# Reading the interface between a minibinder and a Nostoc nuclease domain

A tryptophan on a helix is the landmark of this site on the target, a MobA/VirD2-like nuclease domain-containing protein from Nostoc. The binder is a helical miniprotein of 63 residues. Every structure and binding outcome here is computed rather than measured.

Target sequence: MRIMIKEYALSDFEIINQLMQTLTISSGNLVNIHAPAWVINTYHVLSKQRPRLKKVGIYVQITLKGFPINLSPDVSEQILNEYIQGIGWDDLQYVTFLKFHQDSLEFHLIFNRVMPSGEVIDLNCLGAKSQQYDVLQKSLTNLIKTESSRGGDLCLMNGIHN

Starting binder: LSGRERGEAEARRLRKIKAYKQFAAILSRLVQQAEGAGDKENAFALKEYLADIMQKLRETLAQ

In silico complex, binder last:
Amino acid sequence: MRIMIKEYALSDFEIINQLMQTLTISSGNLVNIHAPAWVINTYHVLSKQRPRLKKVGIYVQITLKGFPINLSPDVSEQILNEYIQGIGWDDLQYVTFLKFHQDSLEFHLIFNRVMPSGEVIDLNCLGAKSQQYDVLQKSLTNLIKTESSRGGDLCLMNGIHN
Amino acid sequence: LSGRERGEAEARRLRKIKAYKQFAAILSRLVQQAEGAGDKENAFALKEYLADIMQKLRETLAQ
């Protein structure tokens, strides 16, 4: 199993439009995901509180490859929610996308850096990869323990050993 | 729930209440601006967002 986490500071929210060309929003916070054409306007509601801010968003891309159990959409969303809570960003405005490939799963998370309070998430935490990997590996380890109770086969998790 | 876990959950609840109140105030001002500009589609979408946020606020207050 391989885990890749990429984090980008965003100057705008156009990545949401790009992702919506081929994907449907899986979940979100402080947005109406049932009105996808209006999501970026909802992001602008918050970001306009800080009009001089050049980097308004954070884009997180997570790729999981070679996972030893099948990841259903429900299980994948659970992993994603645990990640967002674990990094402490679960009360930010965000939308998420899931993209399934033959042998991999991609999570796309688009956060607004500006909270309703007007507070701004500090970009200095970007690239703190050990913390992000630890949160995700803990969630995946717990999931594998639950699924492996049927056979006790825990030696297959190559991507957990950091 | 342990006392530490209960304290953390209450702190998250209070932050959510503050965030929802602040967002609702922003949305309310934007609804007024959209109505004053005759932008019916934007005003309708903003009113839907405001209703959603107010419902979340009521649910969080009731916890």

The target's Trp38 shares its helical surface with Thr42, Val45 and Leu46, while loops supply Leu30, Val31, Asn32, Asp90, Asp91, Pro116 and Ser117. Binder helix 1 runs past Asp91, Pro116 and Val45, and helix 2 faces Trp38 and Asn32. Each candidate is made from, and compared with, the best design so far, called the template.

## Gln22→His and Phe23→Asp

On binder helix 1, Gln22 rests against the target's Pro116 and Ser117, and Phe23 sits among its Leu30, Thr42, Val45, Leu46 and Pro116. The complex bearing both mutations is predicted to be far looser than with the template. No reliable pose emerges. Burying a carboxylate among hydrophobic residues is a likely problem, though the two mutations are not separated here.

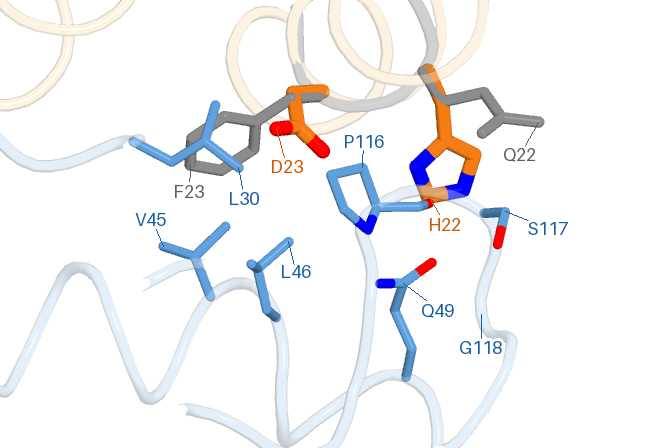
Phe23→Asp and Gln22→His laid onto the template's pose near target Leu30, Val45 and Pro116, with old side chains gray, new ones orange and target residues blue. These views use one predicted model apiece and draw its polar contacts as dashes; the text counts only contacts that most of the models share.

## Ile26→Met

Ile26, on binder helix 1, only grazes target Val45, Gln49 and Pro116. For this mutation, predicted binding is lower. The binder cannot be placed with confidence, and such light original contacts do not explain the loss.

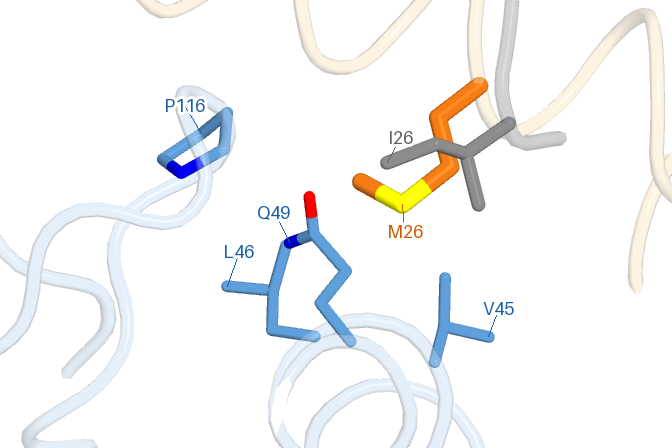
Ile26→Met beside target Val45, Gln49 and Pro116.

## Phe23→Ala

This mutation removes the binder's ring from between target Leu30, Val45, Leu46 and Pro116. When it is introduced into the template, modelled binding declines sharply. Again there is no trustworthy pose. Alanine adds no charge, so the hydrophobic patch probably needs more than a methyl group to cover it.

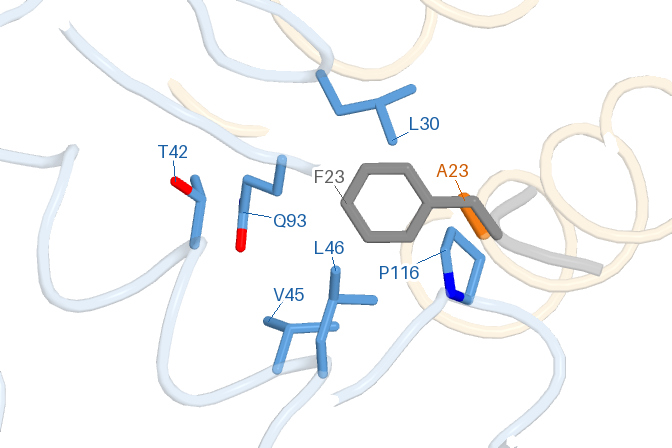
Phe23→Ala among target Leu30, Val45, Leu46 and Pro116.

## Ala45→Phe and Asp52→Phe

On binder helix 2, Ala45 touches target Trp38, and Asp52 just reaches target Asn32. Following these mutations, the complex shows greatly improved predicted binding, and this candidate becomes the template.

Phe45 spreads across target Trp38, Asn41 and Val45, while Phe52 lies against target Val31 and Asn32. Elsewhere, the binder's Arg15 settles against Asp91, its Tyr49 meets Thr42, and its Arg29 hydrogen-bonds to Gln49. Greater buried surface is a plausible reason, but this candidate alone cannot say which ring matters.

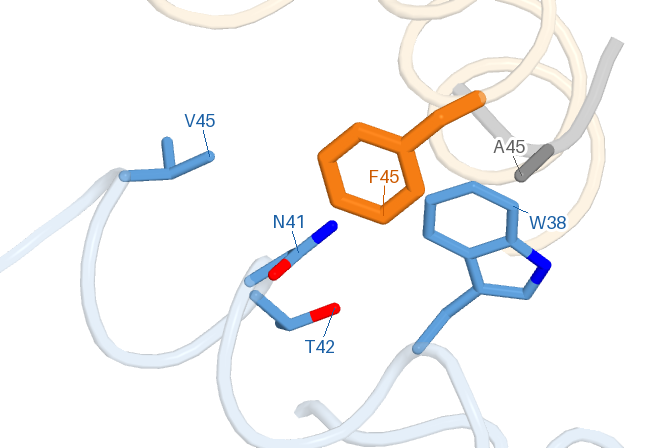
Ala45→Phe beside target Trp38, Asn41 and Val45.

## Leu46→Phe

The binder's Leu46, on helix 2, brushes target Val45. With phenylalanine there, the complex is expected to be about as tight as with the template. The ring makes fuller contact with Val45, but binder Arg29 loses its hydrogen bond. Extra bulk here seems to offer little.

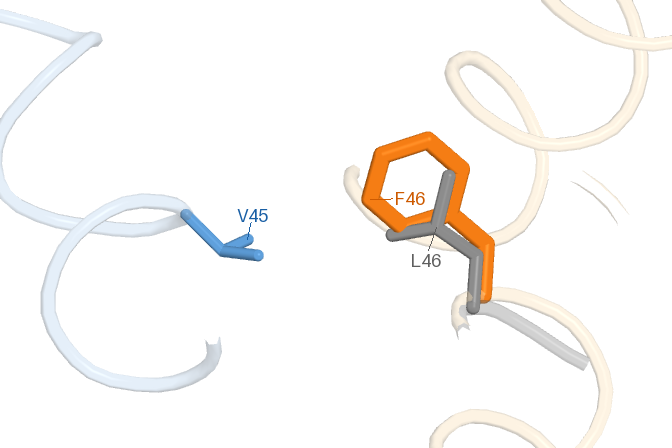
Leu46→Phe next to target Val45.

## Ala19→Pro and Phe23→Leu

On binder helix 1, Ala19 hardly reaches target Pro116, while Phe23 contacts target Leu30, Val45, Leu46 and Pro116. For this pair, computed binding is steady, and the template stays. Both new residues lie against Leu30 and Pro116, and binder Tyr20 gains hydrogen bonds to target Asn29 and the Leu30 backbone. Proline tends to strain a helix, so gains and costs may be cancelling.

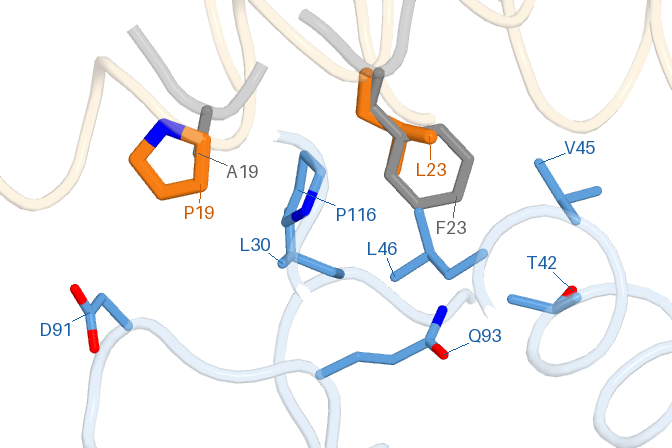
Ala19→Pro and Phe23→Leu near target Leu30, Val45 and Pro116.

## Tyr49→Trp and Phe52→Asn

On binder helix 2, Tyr49 leans on target Thr42, and Phe52 covers target Val31 and Asn32. When both mutations enter the template, predicted binding falls steeply.

Trp49 reaches target Val31, Asn32, Thr42 and Val45, but Asn52 scarcely meets the loop. Binder Leu27 and Phe45 both leave Val45, and the Arg29 hydrogen bond goes. The cause could be the missing ring at 52, an indole that displaces its neighbours, or both.

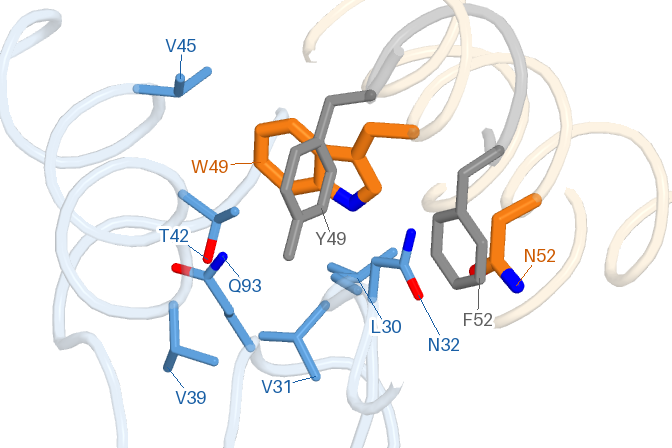
Tyr49→Trp and Phe52→Asn facing target Val31, Asn32, Thr42 and Val45.

## Ile26→His and Tyr49→Phe

In the template, binder Ile26 contacts target Pro116, and binder Tyr49 contacts target Thr42. Following the two mutations, modelled binding is essentially unchanged. The pose shifts, with His26 against target Gln49 and Phe49 against target Thr42 and Val45.

Binder Arg15 gives up its salt bridges to target Asp90 and Asp91, which pair instead with binder Arg12 and Lys16, respectively. The acidic loop apparently accepts other positive partners.

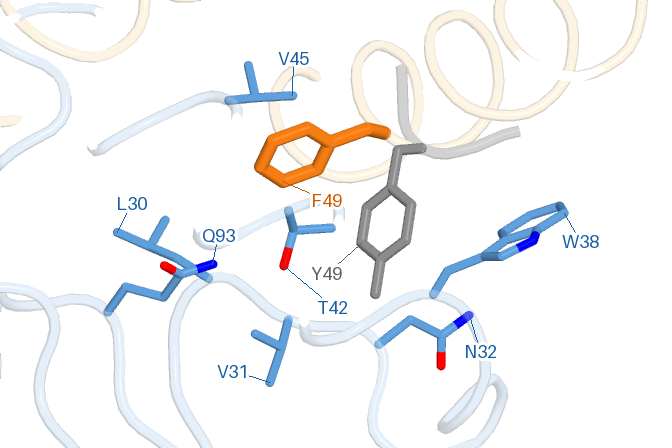
Tyr49→Phe near target Thr42, Val45 and Gln93.

## Tyr20→Met

Tyr20, on binder helix 1, lies against target Leu30. The complex bearing methionine is predicted to be about as tight as the template's. Met20 only skims Leu30 and the Arg29 hydrogen bond is lost, while binder Arg12 and Lys16 gain contact with target Asp90. The tyrosine ring appears dispensable.

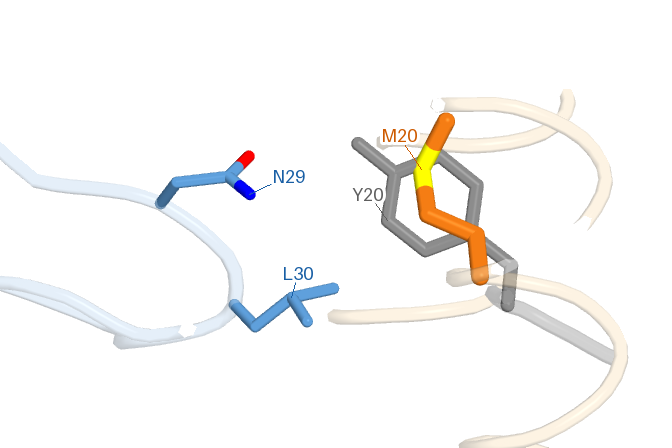
Tyr20→Met beside target Asn29 and Leu30.

## Phe45→Ile

The binder's Phe45 spans target Trp38, Asn41 and Val45. For isoleucine in its place, predicted binding is steady. Ile45 keeps no lasting target contact and Arg29 loses its hydrogen bond, while binder Tyr20 bonds to target Asn29 and the Leu30 backbone. Either those bonds compensate, or the ring contributes less than its contacts suggest.

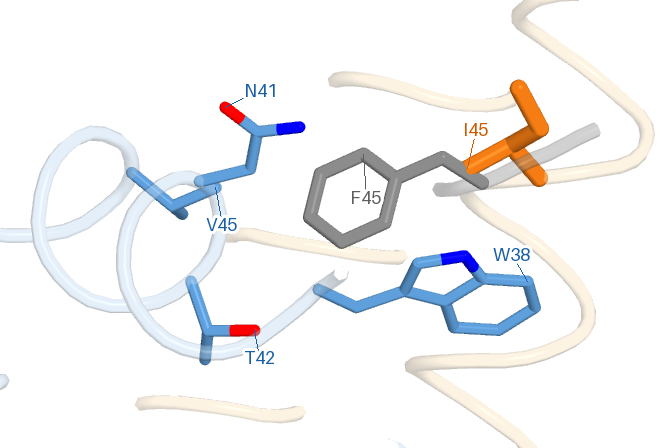
Phe45→Ile opposite target Trp38, Asn41 and Val45.

## Arg29→Thr

Arg29, on binder helix 1, donates a hydrogen bond to target Gln49. When threonine replaces it, computed binding holds steady. The shorter side chain has no persistent contact with the target. The bond is probably worth little, as is common where water competes for polar groups.

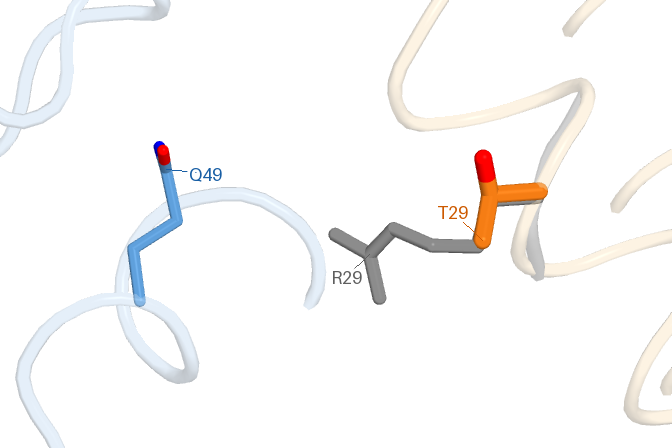
Arg29→Thr near target Gln49.

## Arg12→Gln and Glu41→Phe

Arg12, on binder helix 1, lightly touches target Gln85 and Asp90, and Glu41, on helix 2, grazes target Trp38. Following these mutations, the complex shows impaired predicted binding. Gln12 remains peripheral, and Phe41 rests on Trp38, so the contacts do not explain the decline. Removing a positive charge near the acidic loop is one possibility, but neither mutation is tested alone.

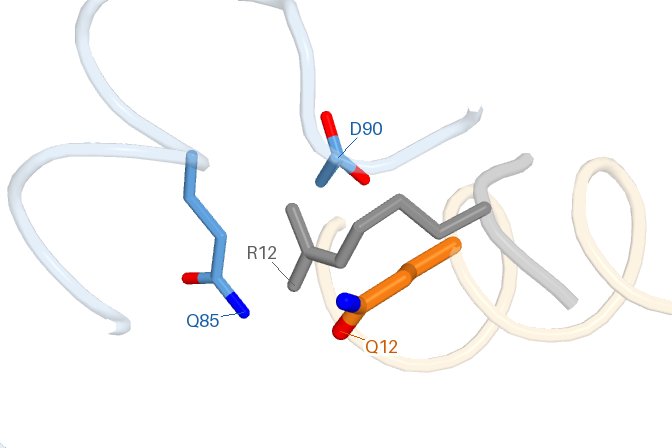
Arg12→Gln near target Gln85 and Asp90.

## Arg15→His and Phe45→His

Arg15, on binder helix 1, forms salt bridges with target Asp90 and Asp91, while Phe45 covers target Trp38, Asn41 and Val45. With two histidines, the complex is expected to be looser than with the template. His15 hardly reaches Asp91, His45 retains only Trp38, and the Arg29 hydrogen bond disappears. Since position 45 tolerates isoleucine, the lost salt bridges are the likelier cause, though His45 may contribute.

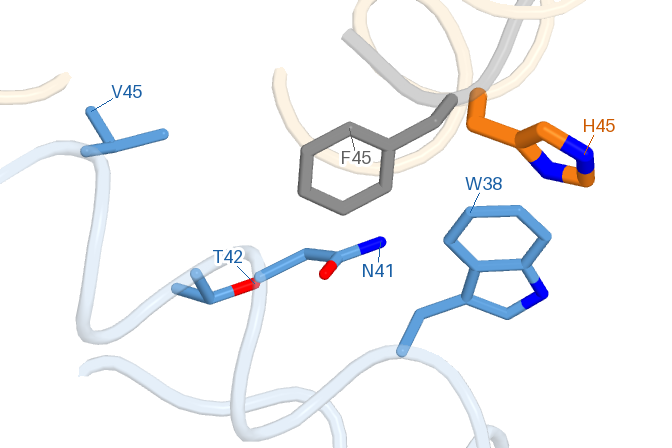
Phe45→His beside target Trp38, Asn41 and Val45.

## Gln22→His and Phe45→His

Binder Gln22 sits against target Pro116 and Ser117, and binder Phe45 against the Trp38 helix. For this pair, modelled binding is much lower. His22 keeps both loop contacts, and His45 touches and hydrogen-bonds to Trp38, while Arg29 loses its bond. These contacts do not account for so large a drop. Both candidates carrying His22 fare badly, but so do both carrying His45, and neither mutation is isolated.

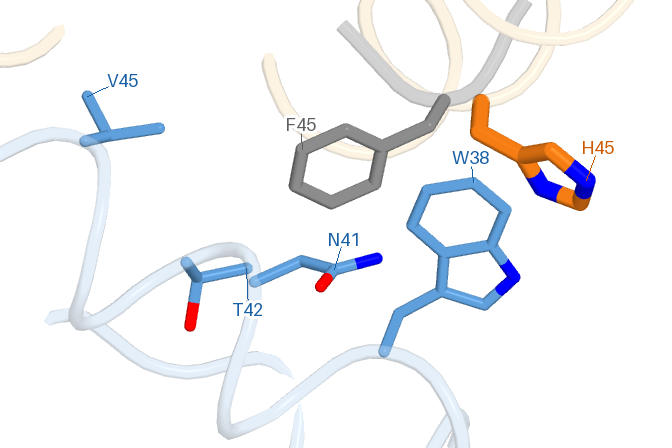
Phe45→His with target Trp38, Asn41, Thr42 and Val45.

## Phe45→Gln

Here a polar amide replaces the binder's ring over target Trp38, Asn41 and Val45. When it is introduced, predicted binding holds steady. Gln45 lies against Trp38 and hydrogen-bonds to it. Binder Tyr20 gains a bond to target Asn29, while Arg29 loses its own. Position 45 seems to need neither an aromatic nor a hydrophobic side chain.

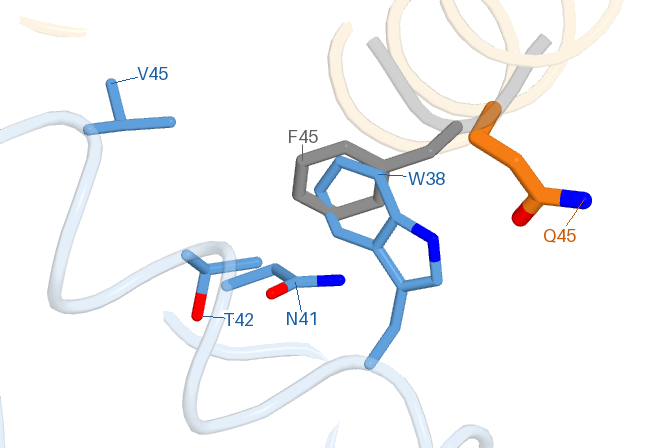
Phe45→Gln next to target Trp38, Asn41 and Val45.

## Phe23→Leu

Binder Phe23, which contacts target Leu30, Val45, Leu46 and Pro116, now becomes leucine with Ala19 left in place. Following this mutation, the complex shows improved predicted binding, and the candidate becomes the template.

Leu23 keeps firm contact only with target Leu30, and the Arg29 hydrogen bond is lost, so the contacts alone do not explain the gain. Leucine may fit more comfortably than a rigid ring while supplying hydrophobic bulk that alanine and aspartate lack. The comparison also suggests that Pro19 offsets this benefit in the earlier pair.

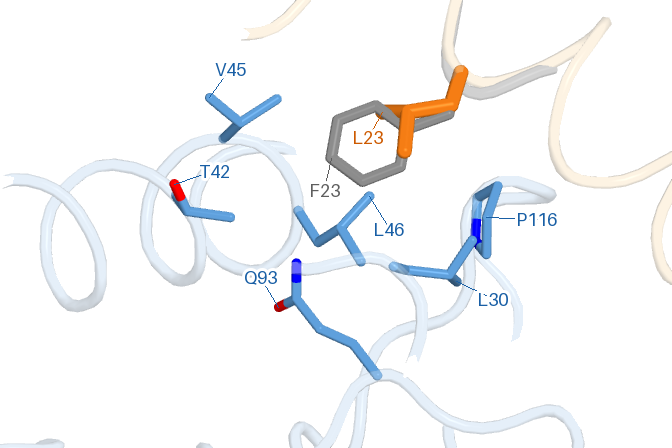
Phe23→Leu among target Leu30, Val45, Leu46 and Pro116.

## Phe52→Ile

Binder Phe52 lies across target Val31 and Asn32. The complex bearing isoleucine is predicted to be far looser than with the template. Ile52 holds only Asn32, and binder Phe45 and Tyr49 both lose target Val45. The binder's Leu23, Leu30 and Tyr49 pick up target Pro116, Val45 and Val31, respectively, without making up the difference. A broad, flat ring probably covers this loop and seats helix 2 in a way that a branched side chain cannot.

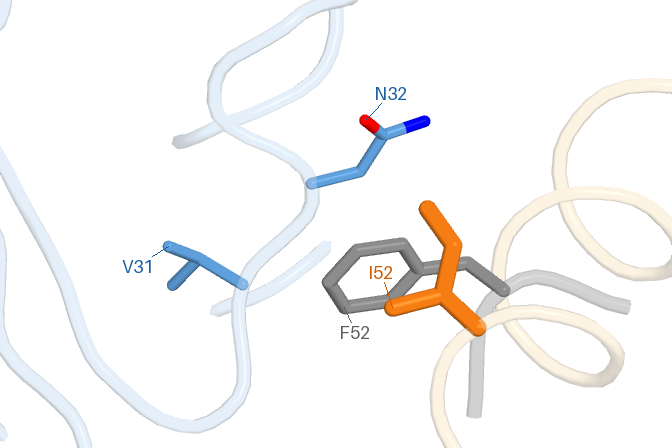
Phe52→Ile against target Val31 and Asn32.

## Leu61→Glu

Leu61, on binder helix 2, makes no sustained contact with the target. For glutamate there, computed binding is steady. Glu61 also stays clear of the interface, which presumably explains why its charge is tolerated.

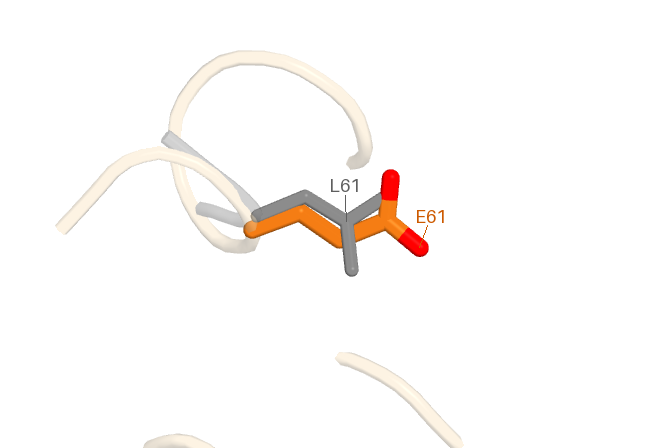
Leu61→Glu, with no target residue close enough to draw.

## What this target wants from a binder

The best design carries Phe23→Leu, Ala45→Phe and Asp52→Phe. It is predicted to bind far better than the starting binder, and its interface is modelled with confidence.

Final binder: LSGRERGEAEARRLRKIKAYKQLAAILSRLVQQAEGAGDKENAFFLKEYLAFIMQKLRETLAQ

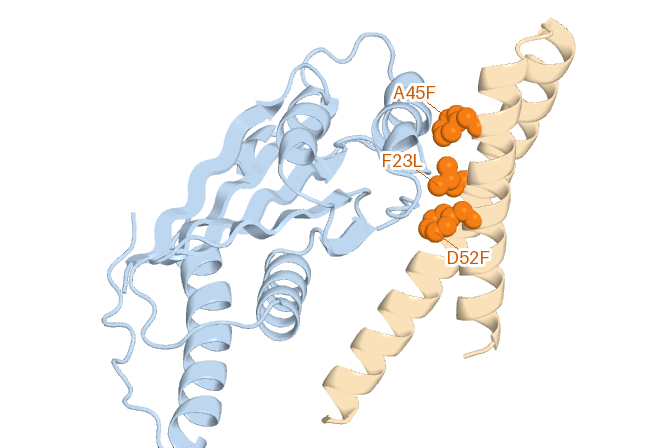
The final complex, with the target pale blue, the binder pale orange and the side chains that differ from the start as orange spheres.

The predictions favor a hydrophobic anchor on each binder helix. Position 23 needs a substantial nonpolar side chain against target Leu30, with leucine preferred to phenylalanine. Position 52 does best with phenylalanine over target Val31 and Asn32.

Around these anchors, the predictions appear to favor positive charge facing target Asp90 and Asp91, supplied here by Arg15. Binder Gln22 and Ile26 cover target Pro116, and binder Leu27 meets target Val45. Binder Tyr49 lies on target Thr42 and Val45 and hydrogen-bonds to Gln93 and the Leu30 backbone. Although target Trp38 is conspicuous, binder position 45 opposite it accepts phenylalanine, isoleucine or glutamine about equally. Binder positions 20, 29, 46 and 61 each tolerate the one substitution tried.

The clearest things to avoid are alanine at 23, isoleucine at 52 and, less severely, methionine at 26. Aspartate at 23, asparagine at 52, tryptophan at 49, glutamine at 12, phenylalanine at 41 and histidine at 15, 22 or 45 also deserve caution, although their predicted losses come only from paired mutations.